Target, a MerR family transcriptional regulator from Bacillaceae (possibly one domain of it): MVLERGIIMLTVKEAAKRVSIPTSTIRYYDKEGLLPFIERDENGYRVFKEEDLFWLELVTCMRKTKMSIGVLRHVAHLYMEGDKTLDERIKIFQDHQKKLLKQKQDVEDALEKLEIKMNILRSTS
Starting binder, a 77-residue minibinder: SDEETIKVIELLAAYLAKFLAASSKEEKIEIYEAGHAVYMAWGEDDDDDDDDDYELLRLANNIFVSLFDAYMEVVSQ

Predicted starting complex, target first:
């Protein structure tokens, strides 16, 4: 859990607990190339810095909202290049947000139409 | 382990099928919670090495995402 160099380094199990996902999901994300910045200890085990947890949380959220693996891998690459790519990374997430807002509206519209149809069916049965 | 991942795949697939077949919102939520518990425990006891079968990991994650999507449709109503 804690390393003596003044930097908190977490195991995969500790990182998984902190972001509320399975350890196997973290390993899957790594195999997909979404976690290029994580380090390995002398035994080959993954170690996570606190800043890595912020990215892991973001990846998890984006995957739950169906951002593609390919887009996320691209953003991970941009992240490794540092602050000079920040504007590009923000634009990618803004584009995804726009898609999510449209999907939410489409679902709300469909639910409204369904409610109207169910009311008609109830009144004719 | 691959053996555990296969068991997780089978359980999550069964929970997804039960979820889709259930008729009440309360029952669907209970089924999701059981599937979520299976998912969250996945790999907890494994050593952190690179011997995982990639395609099994992918399938397990994809089945859970499907269950999560179905759950979100129910609870967002």
């Amino acid at each position: 859990m804690v390393l003596e160099r003044g930097i908190i380094m977490l195991t995969v199990k500790e990182a998984a607990k902190r972001v509320s996902i399975p350890t196997s999901t973290i390993r899957y994300y790594d195999k997909e190339g979404l976690l290029p910045f994580i380090e390995r200890d002398e035994n080959g085990y993954r170690v996570f810095k606190e800043e890595d947890l912020f990215w892991l949380e973001l990846v998890t959220c984006m995957r739950k909202t169906k951002m593609s693996i390919g887009v996320l891998r691209h953003v991970a690459h941009l992240y490794m290049e540092g602050d000079k790519t920040l504007d590009e990374r923000i634009k990618i997430f803004q584009d995804h947000q726009k898609k999510l807002l449209k999907q939410k509206q489409d679902v709300e519209d469909a639910l409204e139409k369904l409610e109207i149809k169910m009311n008609i069916l109830r009144s004719t049965s | 382990s691959d053996e555990e991942t296969i068991k997780v795949i089978e359980l999550l697939a069964a929970y997804l099928a039960k979820f889709l077949a259930a008729s009440s919102k309360e029952e669907k939520i209970e089924i999701y919670e059981a599937g979520h518990a299976v998912y969250m425990a996945w790999g907890e006891d494994d050593d952190d090495d690179d011997d995982d079968d990639y395609e099994l990991l992918r399938l397990a994650n994809n089945i859970f995402v499907s269950l999560f999507d179905a759950y979100m449709e129910v609870v967002s109503q």

The site on the target was a largely basic surface with a few greasy and aromatic patches. Its helices supplied Val12, Lys13, Thr23, Ser24, Arg27, Tyr28, Lys31, Glu32, Arg63 and Lys64, its strands Arg40, Tyr45 and Arg46, and its loops Ser20, Ile21, Pro22 and Lys66. The starting binder met it with three segments. On helix 2, Tyr39 and Met40 lay against Pro22, Ser20 and Ile21. In the loop that follows, Trp42 covered Pro22 and Ser24, and a run of aspartates faced target arginines. On helix 3, Tyr54, Leu57, Arg58 and Asn61 gathered around Tyr28, while Phe68 and Asp69 reached Lys64 and Lys66.

All structures and outcomes here are computed, not measured: the effect of each mutation was inferred from how a structure prediction model judged the interface. Each trial was compared with the running best, which at first was the starting binder.

Trial 1 was aspartate 48 to arginine, and it ranked worse, so the starting binder remained the running best. In the binder's loop, Asp48 had formed a salt bridge with target Arg46, hydrogen-bonded to that residue's backbone, and touched Val12 and Tyr45. With Arg48 the model settled on no reliable placement, so no new contacts can be read. The likely reason is charge: an arginine there would face another arginine.

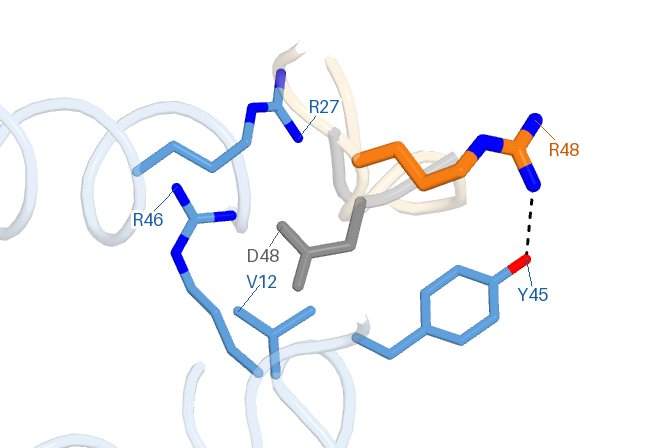
Aspartate 48 to arginine, with the old side chain in gray, the new one in orange, and target residues Val12, Arg27, Tyr45 and Arg46 in blue. Only one of the repeated predictions is pictured each time, with dashes for its possible hydrogen bonds; only those that persist from model to model count as bonds in the text.

Trial 2 was aspartate 69 to glutamine, and its predicted effect was neutral; the running best was kept. Asp69, on helix 3, had made a salt bridge with target Lys66. Gln69 gave up that charge pairing but lay against Lys66 and hydrogen-bonded to the backbone of Lys64. The new polar contacts probably made up for the lost one.

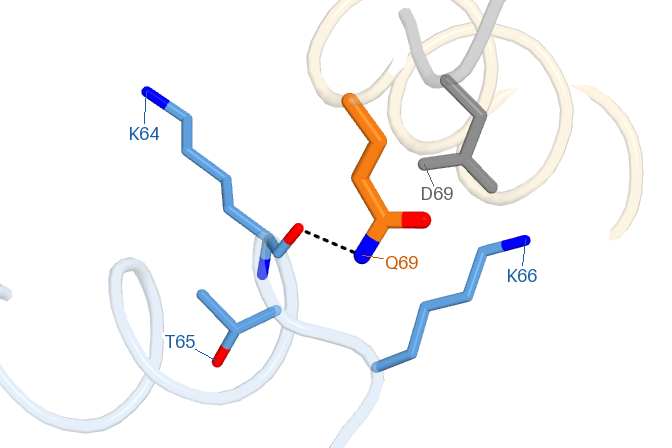
Aspartate 69 to glutamine, beside target residues Lys64, Thr65 and Lys66.

Trial 3 was tyrosine 54 to leucine, and the mutant was more likely to bind, by the model, so it became the running best. At the start of helix 3, Tyr54 had touched target Tyr28, Lys31 and Glu32 and hydrogen-bonded to Glu32. Leu54 kept all three neighbours and lost only the hydrogen bond. A compact, greasy side chain seems to suit this spot at least as well as a polar aromatic one.

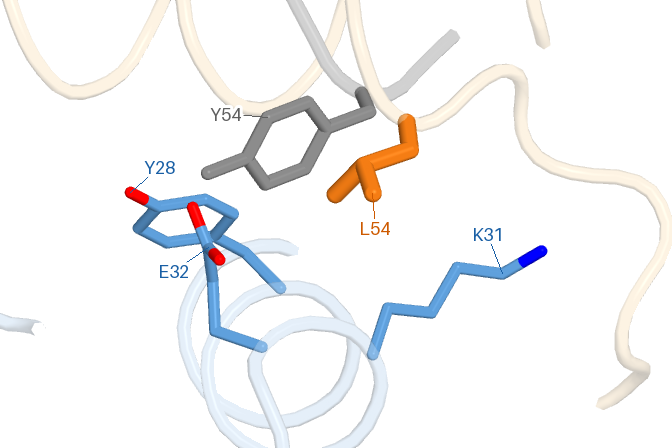
Tyrosine 54 to leucine, beside target residues Tyr28, Lys31 and Glu32.

Trial 4 was aspartate 52 to tryptophan, and predicted affinity fell; the running best stayed. Asp52, in the loop, had formed a salt bridge with target Arg27, and its backbone hydrogen-bonded to Lys31. Trp52 kept the backbone bond and lay against Arg27, but the salt bridge was gone, as was the one from neighbouring Asp46 to the same arginine. Contact with a large ring probably did not repay the lost charge pairing.

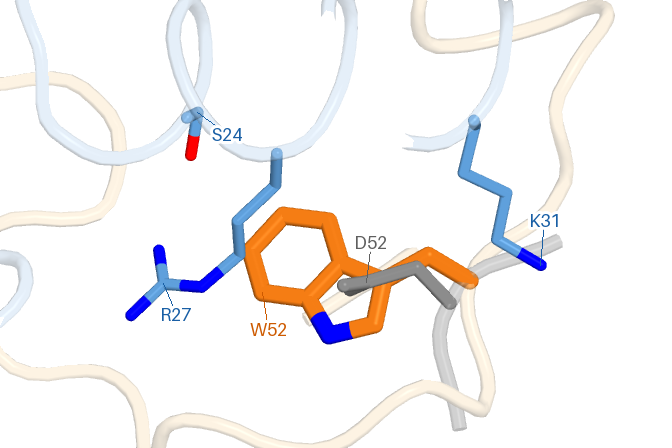
Aspartate 52 to tryptophan, beside target residues Ser24, Arg27 and Lys31.

Trial 5 was asparagine 61 to aspartate, and it was predicted to diminish binding greatly, leaving the running best unchanged. Asn61, midway along helix 3, had rested against target Tyr28. The model could not place the Asp61 version with any assurance. The two side chains are nearly the same size, so the added negative charge is the likelier culprit.

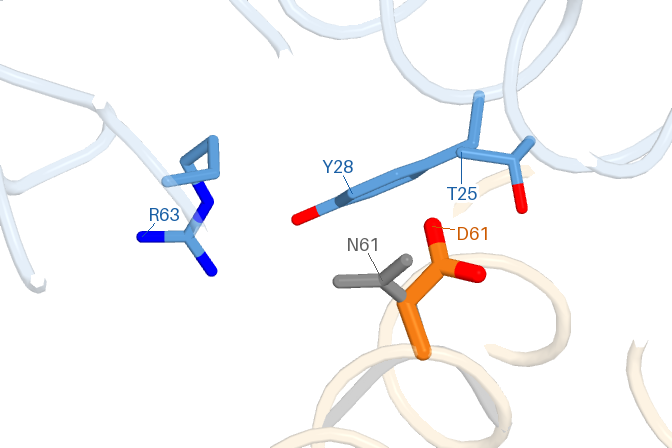
Asparagine 61 to aspartate, with the variant laid onto the earlier design's pose beside target residues Thr25, Tyr28 and Arg63.

Trial 6 was arginine 58 to leucine, and it ranked far worse; the mutation was dropped. Arg58, on helix 3, had lain against target Tyr28 while forming a salt bridge with Glu32. No dependable pose emerged for Leu58. Leucine can offer grease to the tyrosine but has no charge for the glutamate, which may be what was missed.

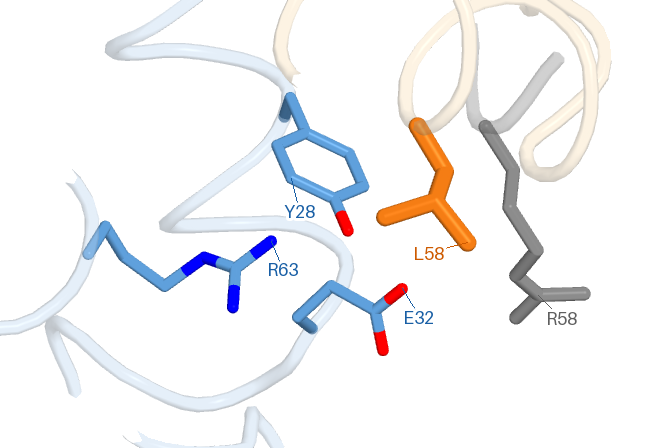
Arginine 58 to leucine, beside target residues Tyr28, Glu32 and Arg63.

Trial 7 was valine 65 to phenylalanine, and its predicted effect was strongly positive, making it the new running best. Val65, further along helix 3, had only grazed target Arg63. Phe65 lay against both Arg63 and Lys64, and Asn61 gained a hydrogen bond to Arg63. The salt bridge from Asp69 to Lys66 disappeared, evidently at little cost. The larger aromatic side chain probably helped by covering the long side chains of these two basic residues.

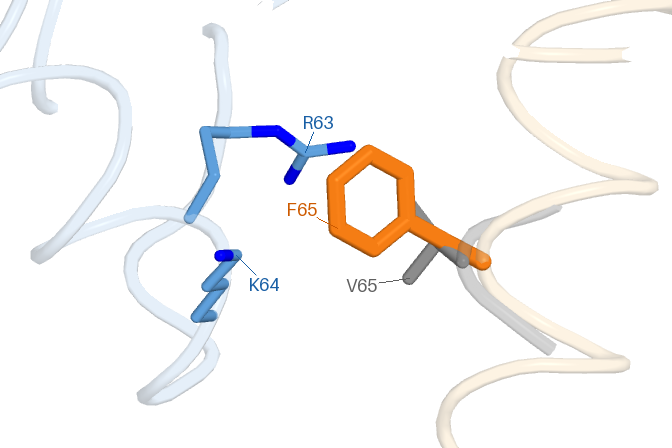
Valine 65 to phenylalanine, beside target residues Arg63 and Lys64.

Trial 8 was glutamate 73 to valine, and the mutant was less likely to bind, by the model; the running best held. Residue 73 sits late in helix 3 and had no steady contact with the target either before or after. The contacts therefore do not explain the drop.

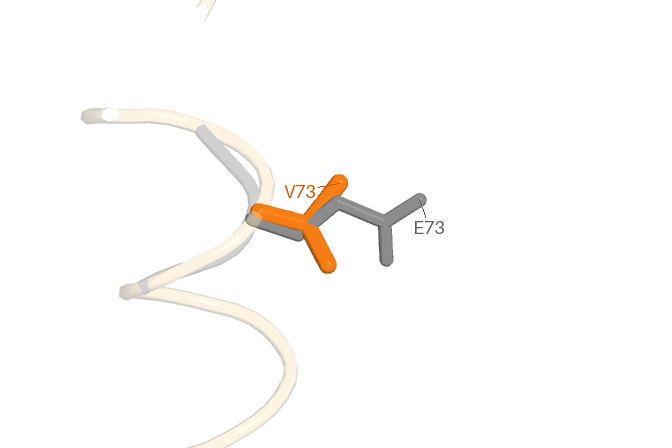
Glutamate 73 to valine, where no target residue is close enough to be drawn.

Trial 9 was phenylalanine 68 to glutamate, and predicted affinity fell sharply, so Phe68 was retained. On helix 3, Phe68 had lain against target Lys64. Glu68 hardly met that lysine despite its opposite charge, and Phe65 lost its own contacts with Arg63 and Lys64. Asp69 regained its salt bridge with Lys66, but this did not rescue the design. The loss of aromatic bulk probably mattered more than any gain in charge.

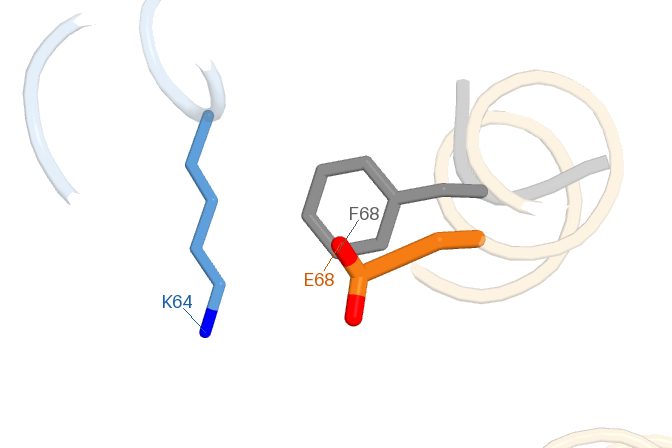
Phenylalanine 68 to glutamate, beside target residue Lys64.

Trial 10 was leucine 59 to isoleucine, and it left the prediction essentially unmoved; the running best was not replaced. This helix 3 position had no steady target contact with either side chain. A swap between two greasy residues of equal size, away from the target, would be expected to change little.

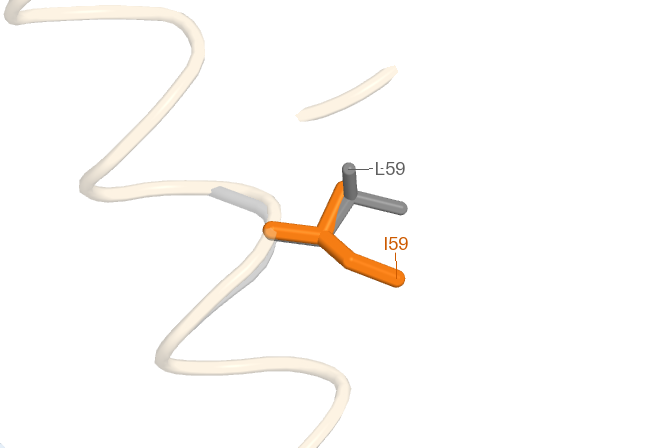
Leucine 59 to isoleucine, where no target residue is close enough to be drawn.

Trial 11 was arginine 58 to isoleucine, and it ranked far worse, so Arg58 remained. Here the pose could be read: Ile58 still touched target Tyr28, but the salt bridge with Glu32 was gone. Leu54 also lost its contact with Glu32, and Met40 its contact with Pro22. As with leucine, a greasy side chain could not replace the positive charge, which is the simplest reading.

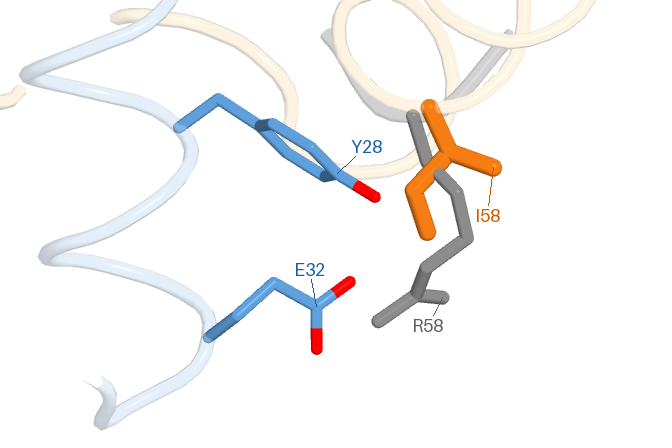
Arginine 58 to isoleucine, beside target residues Tyr28 and Glu32.

Trial 12 was aspartate 48 to serine, and it was predicted to diminish binding by a wide margin; the running best carried on. Asp48 had held target Arg46 by a salt bridge and a hydrogen bond to its backbone. Ser48 kept no more than a slight touch on Tyr45. Neighbouring Asp49 took up a salt bridge with Arg46, yet Asp46 lost its own with Arg27. Serine is small and uncharged, so it probably could not do the aspartate's work.

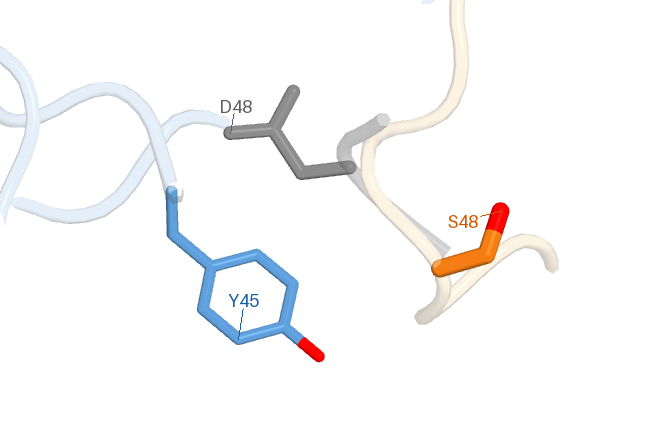
Aspartate 48 to serine, with the old binder laid onto the new pose beside target residue Tyr45.

Trial 13 was aspartate 69 to tyrosine, and its predicted effect was strongly negative, so the aspartate stayed. In the running best, Asp69 made only slight contact with target Lys66. With Tyr69 the model found no trustworthy arrangement. Little contact was there to lose, so the bulk of the new ring may have been the problem; the smaller glutamine had been tolerated here in an earlier background.

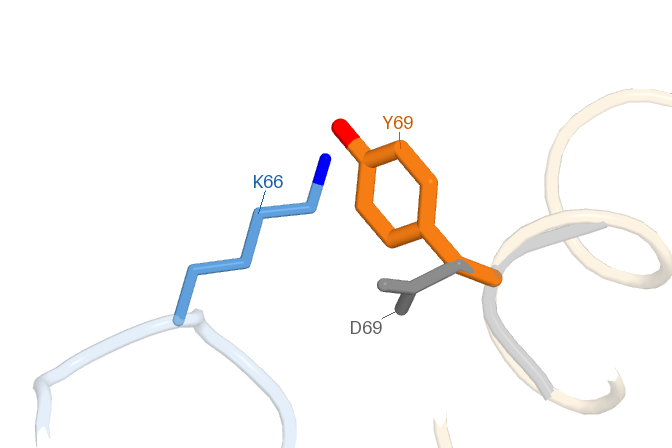
Aspartate 69 to tyrosine, with the variant laid onto the earlier design's pose beside target residue Lys66.

Trial 14 was leucine 57 to tyrosine, and the mutant was far less likely to bind, by the model; the running best was unchanged. Leu57, on helix 3, had lain against target Tyr28. The Tyr57 version gave no interface firm enough to interpret. A rigid, bulky ring may simply not fit in this place.

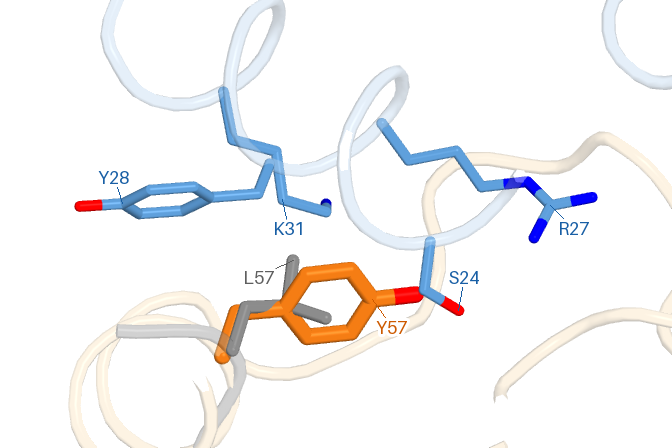
Leucine 57 to tyrosine, beside target residues Ser24, Arg27, Tyr28 and Lys31.

Trial 15 was methionine 40 to histidine, and it ranked far worse, so the methionine was kept. Met40, on helix 2, had covered target Ser20, Ile21 and Pro22. His40 left the model without a convincing pose. Histidine is more polar than methionine, which probably suits the greasy Ile21 and Pro22 less well.

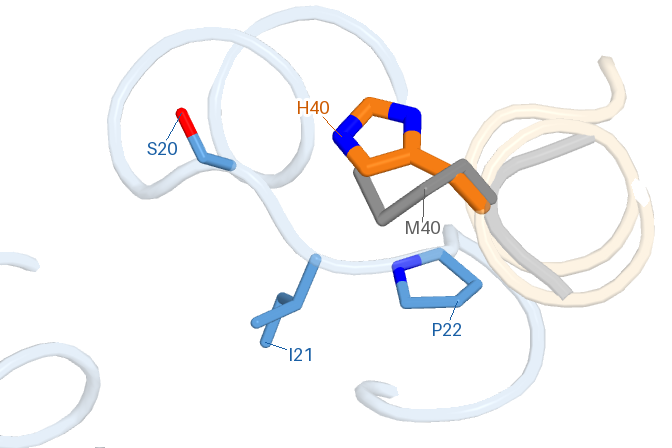
Methionine 40 to histidine, with the variant laid onto the earlier design's pose beside target residues Ser20, Ile21 and Pro22.

Trial 16 was leucine 57 to methionine, and it was predicted to boost binding, becoming the running best. Where Leu57 had met only target Tyr28, Met57 also touched Ser24, Arg27 and Lys31. Methionine is long, flexible and greasy, which plausibly let it reach more of the surface without the bulk of a ring.

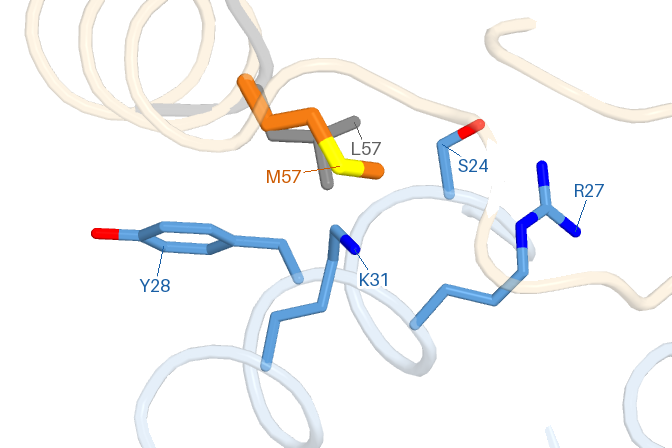
Leucine 57 to methionine, beside target residues Ser24, Arg27, Tyr28 and Lys31.

Trial 17 was tryptophan 42 to asparagine, and predicted affinity dropped steeply; the running best survived. In the loop, Trp42 had lain across target Pro22 and Ser24, with backbone hydrogen bonds to Ser24. Asn42 kept those bonds and added one from its side chain, but lost Pro22, while Met57 lost Ser24. The broad aromatic surface was probably worth more than an extra hydrogen bond.

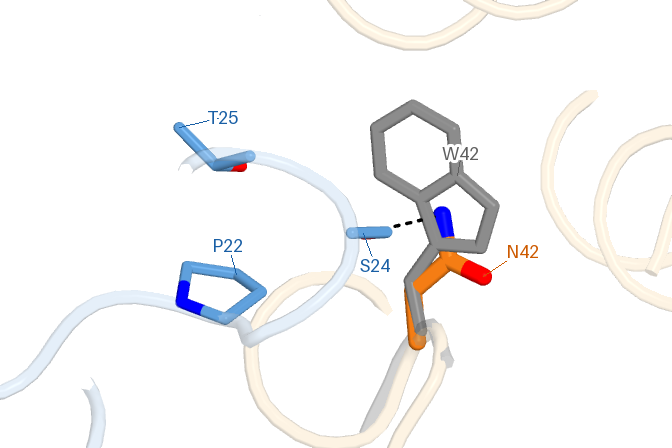
Tryptophan 42 to asparagine, beside target residues Pro22, Ser24 and Thr25.

Trial 18 was arginine 58 to alanine, and it ranked far worse, so the running best was again retained. Ala58 still touched target Tyr28 but could not form the salt bridge with Glu32, and Asn61 lost its hydrogen bond to Arg63. Removing Arg58 also removed a like charge near Arg73, with no visible benefit. The lost pairing with Glu32 again offers the likeliest explanation.

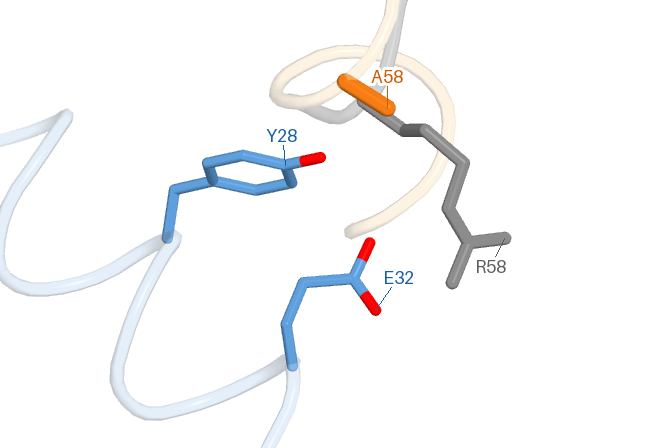
Arginine 58 to alanine, beside target residues Tyr28 and Glu32.

The overall best was the design from trial 16, which carries leucine 54, phenylalanine 65 and methionine 57 and ranked far better than the starting binder: SDEETIKVIELLAAYLAKFLAASSKEEKIEIYEAGHAVYMAWGEDDDDDDDDDLELMRLANNIFFSLFDAYMEVVSQ

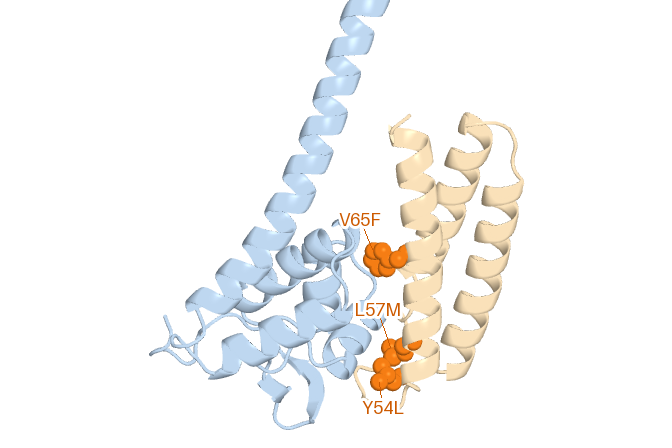
The whole final complex, with the target in pale blue, the binder in pale orange, and the side chains that differ from the start as orange spheres.

For this target, the predictions favor a binder that pairs acidic loop residues with the basic surface and sets a mostly greasy helix beside it. Position 48 wants aspartate facing Arg46, since both arginine and serine ranked worse. Aspartate also looks preferable at 52, near Arg27, though only tryptophan was tried there. Position 58 wants arginine, which can lie on Tyr28 and pair with Glu32; leucine, isoleucine and alanine all failed to replace it in the model.

Greasy side chains of the right shape carry much of the rest. Leucine suits 54 and methionine suits 57, where tyrosine is best avoided. Phenylalanine is favored at 65, and at 68 it was far better than glutamate. Tryptophan at 42 and methionine at 40 cover the patch around Pro22, and the single polar replacement tried at each ranked far worse. Asparagine at 61 should not be made acidic. Position 69 tolerated glutamine but not tyrosine, so bulk there is a risk. Position 59 accepted isoleucine, while the preference for glutamate over valine at 73 remains unexplained by contacts.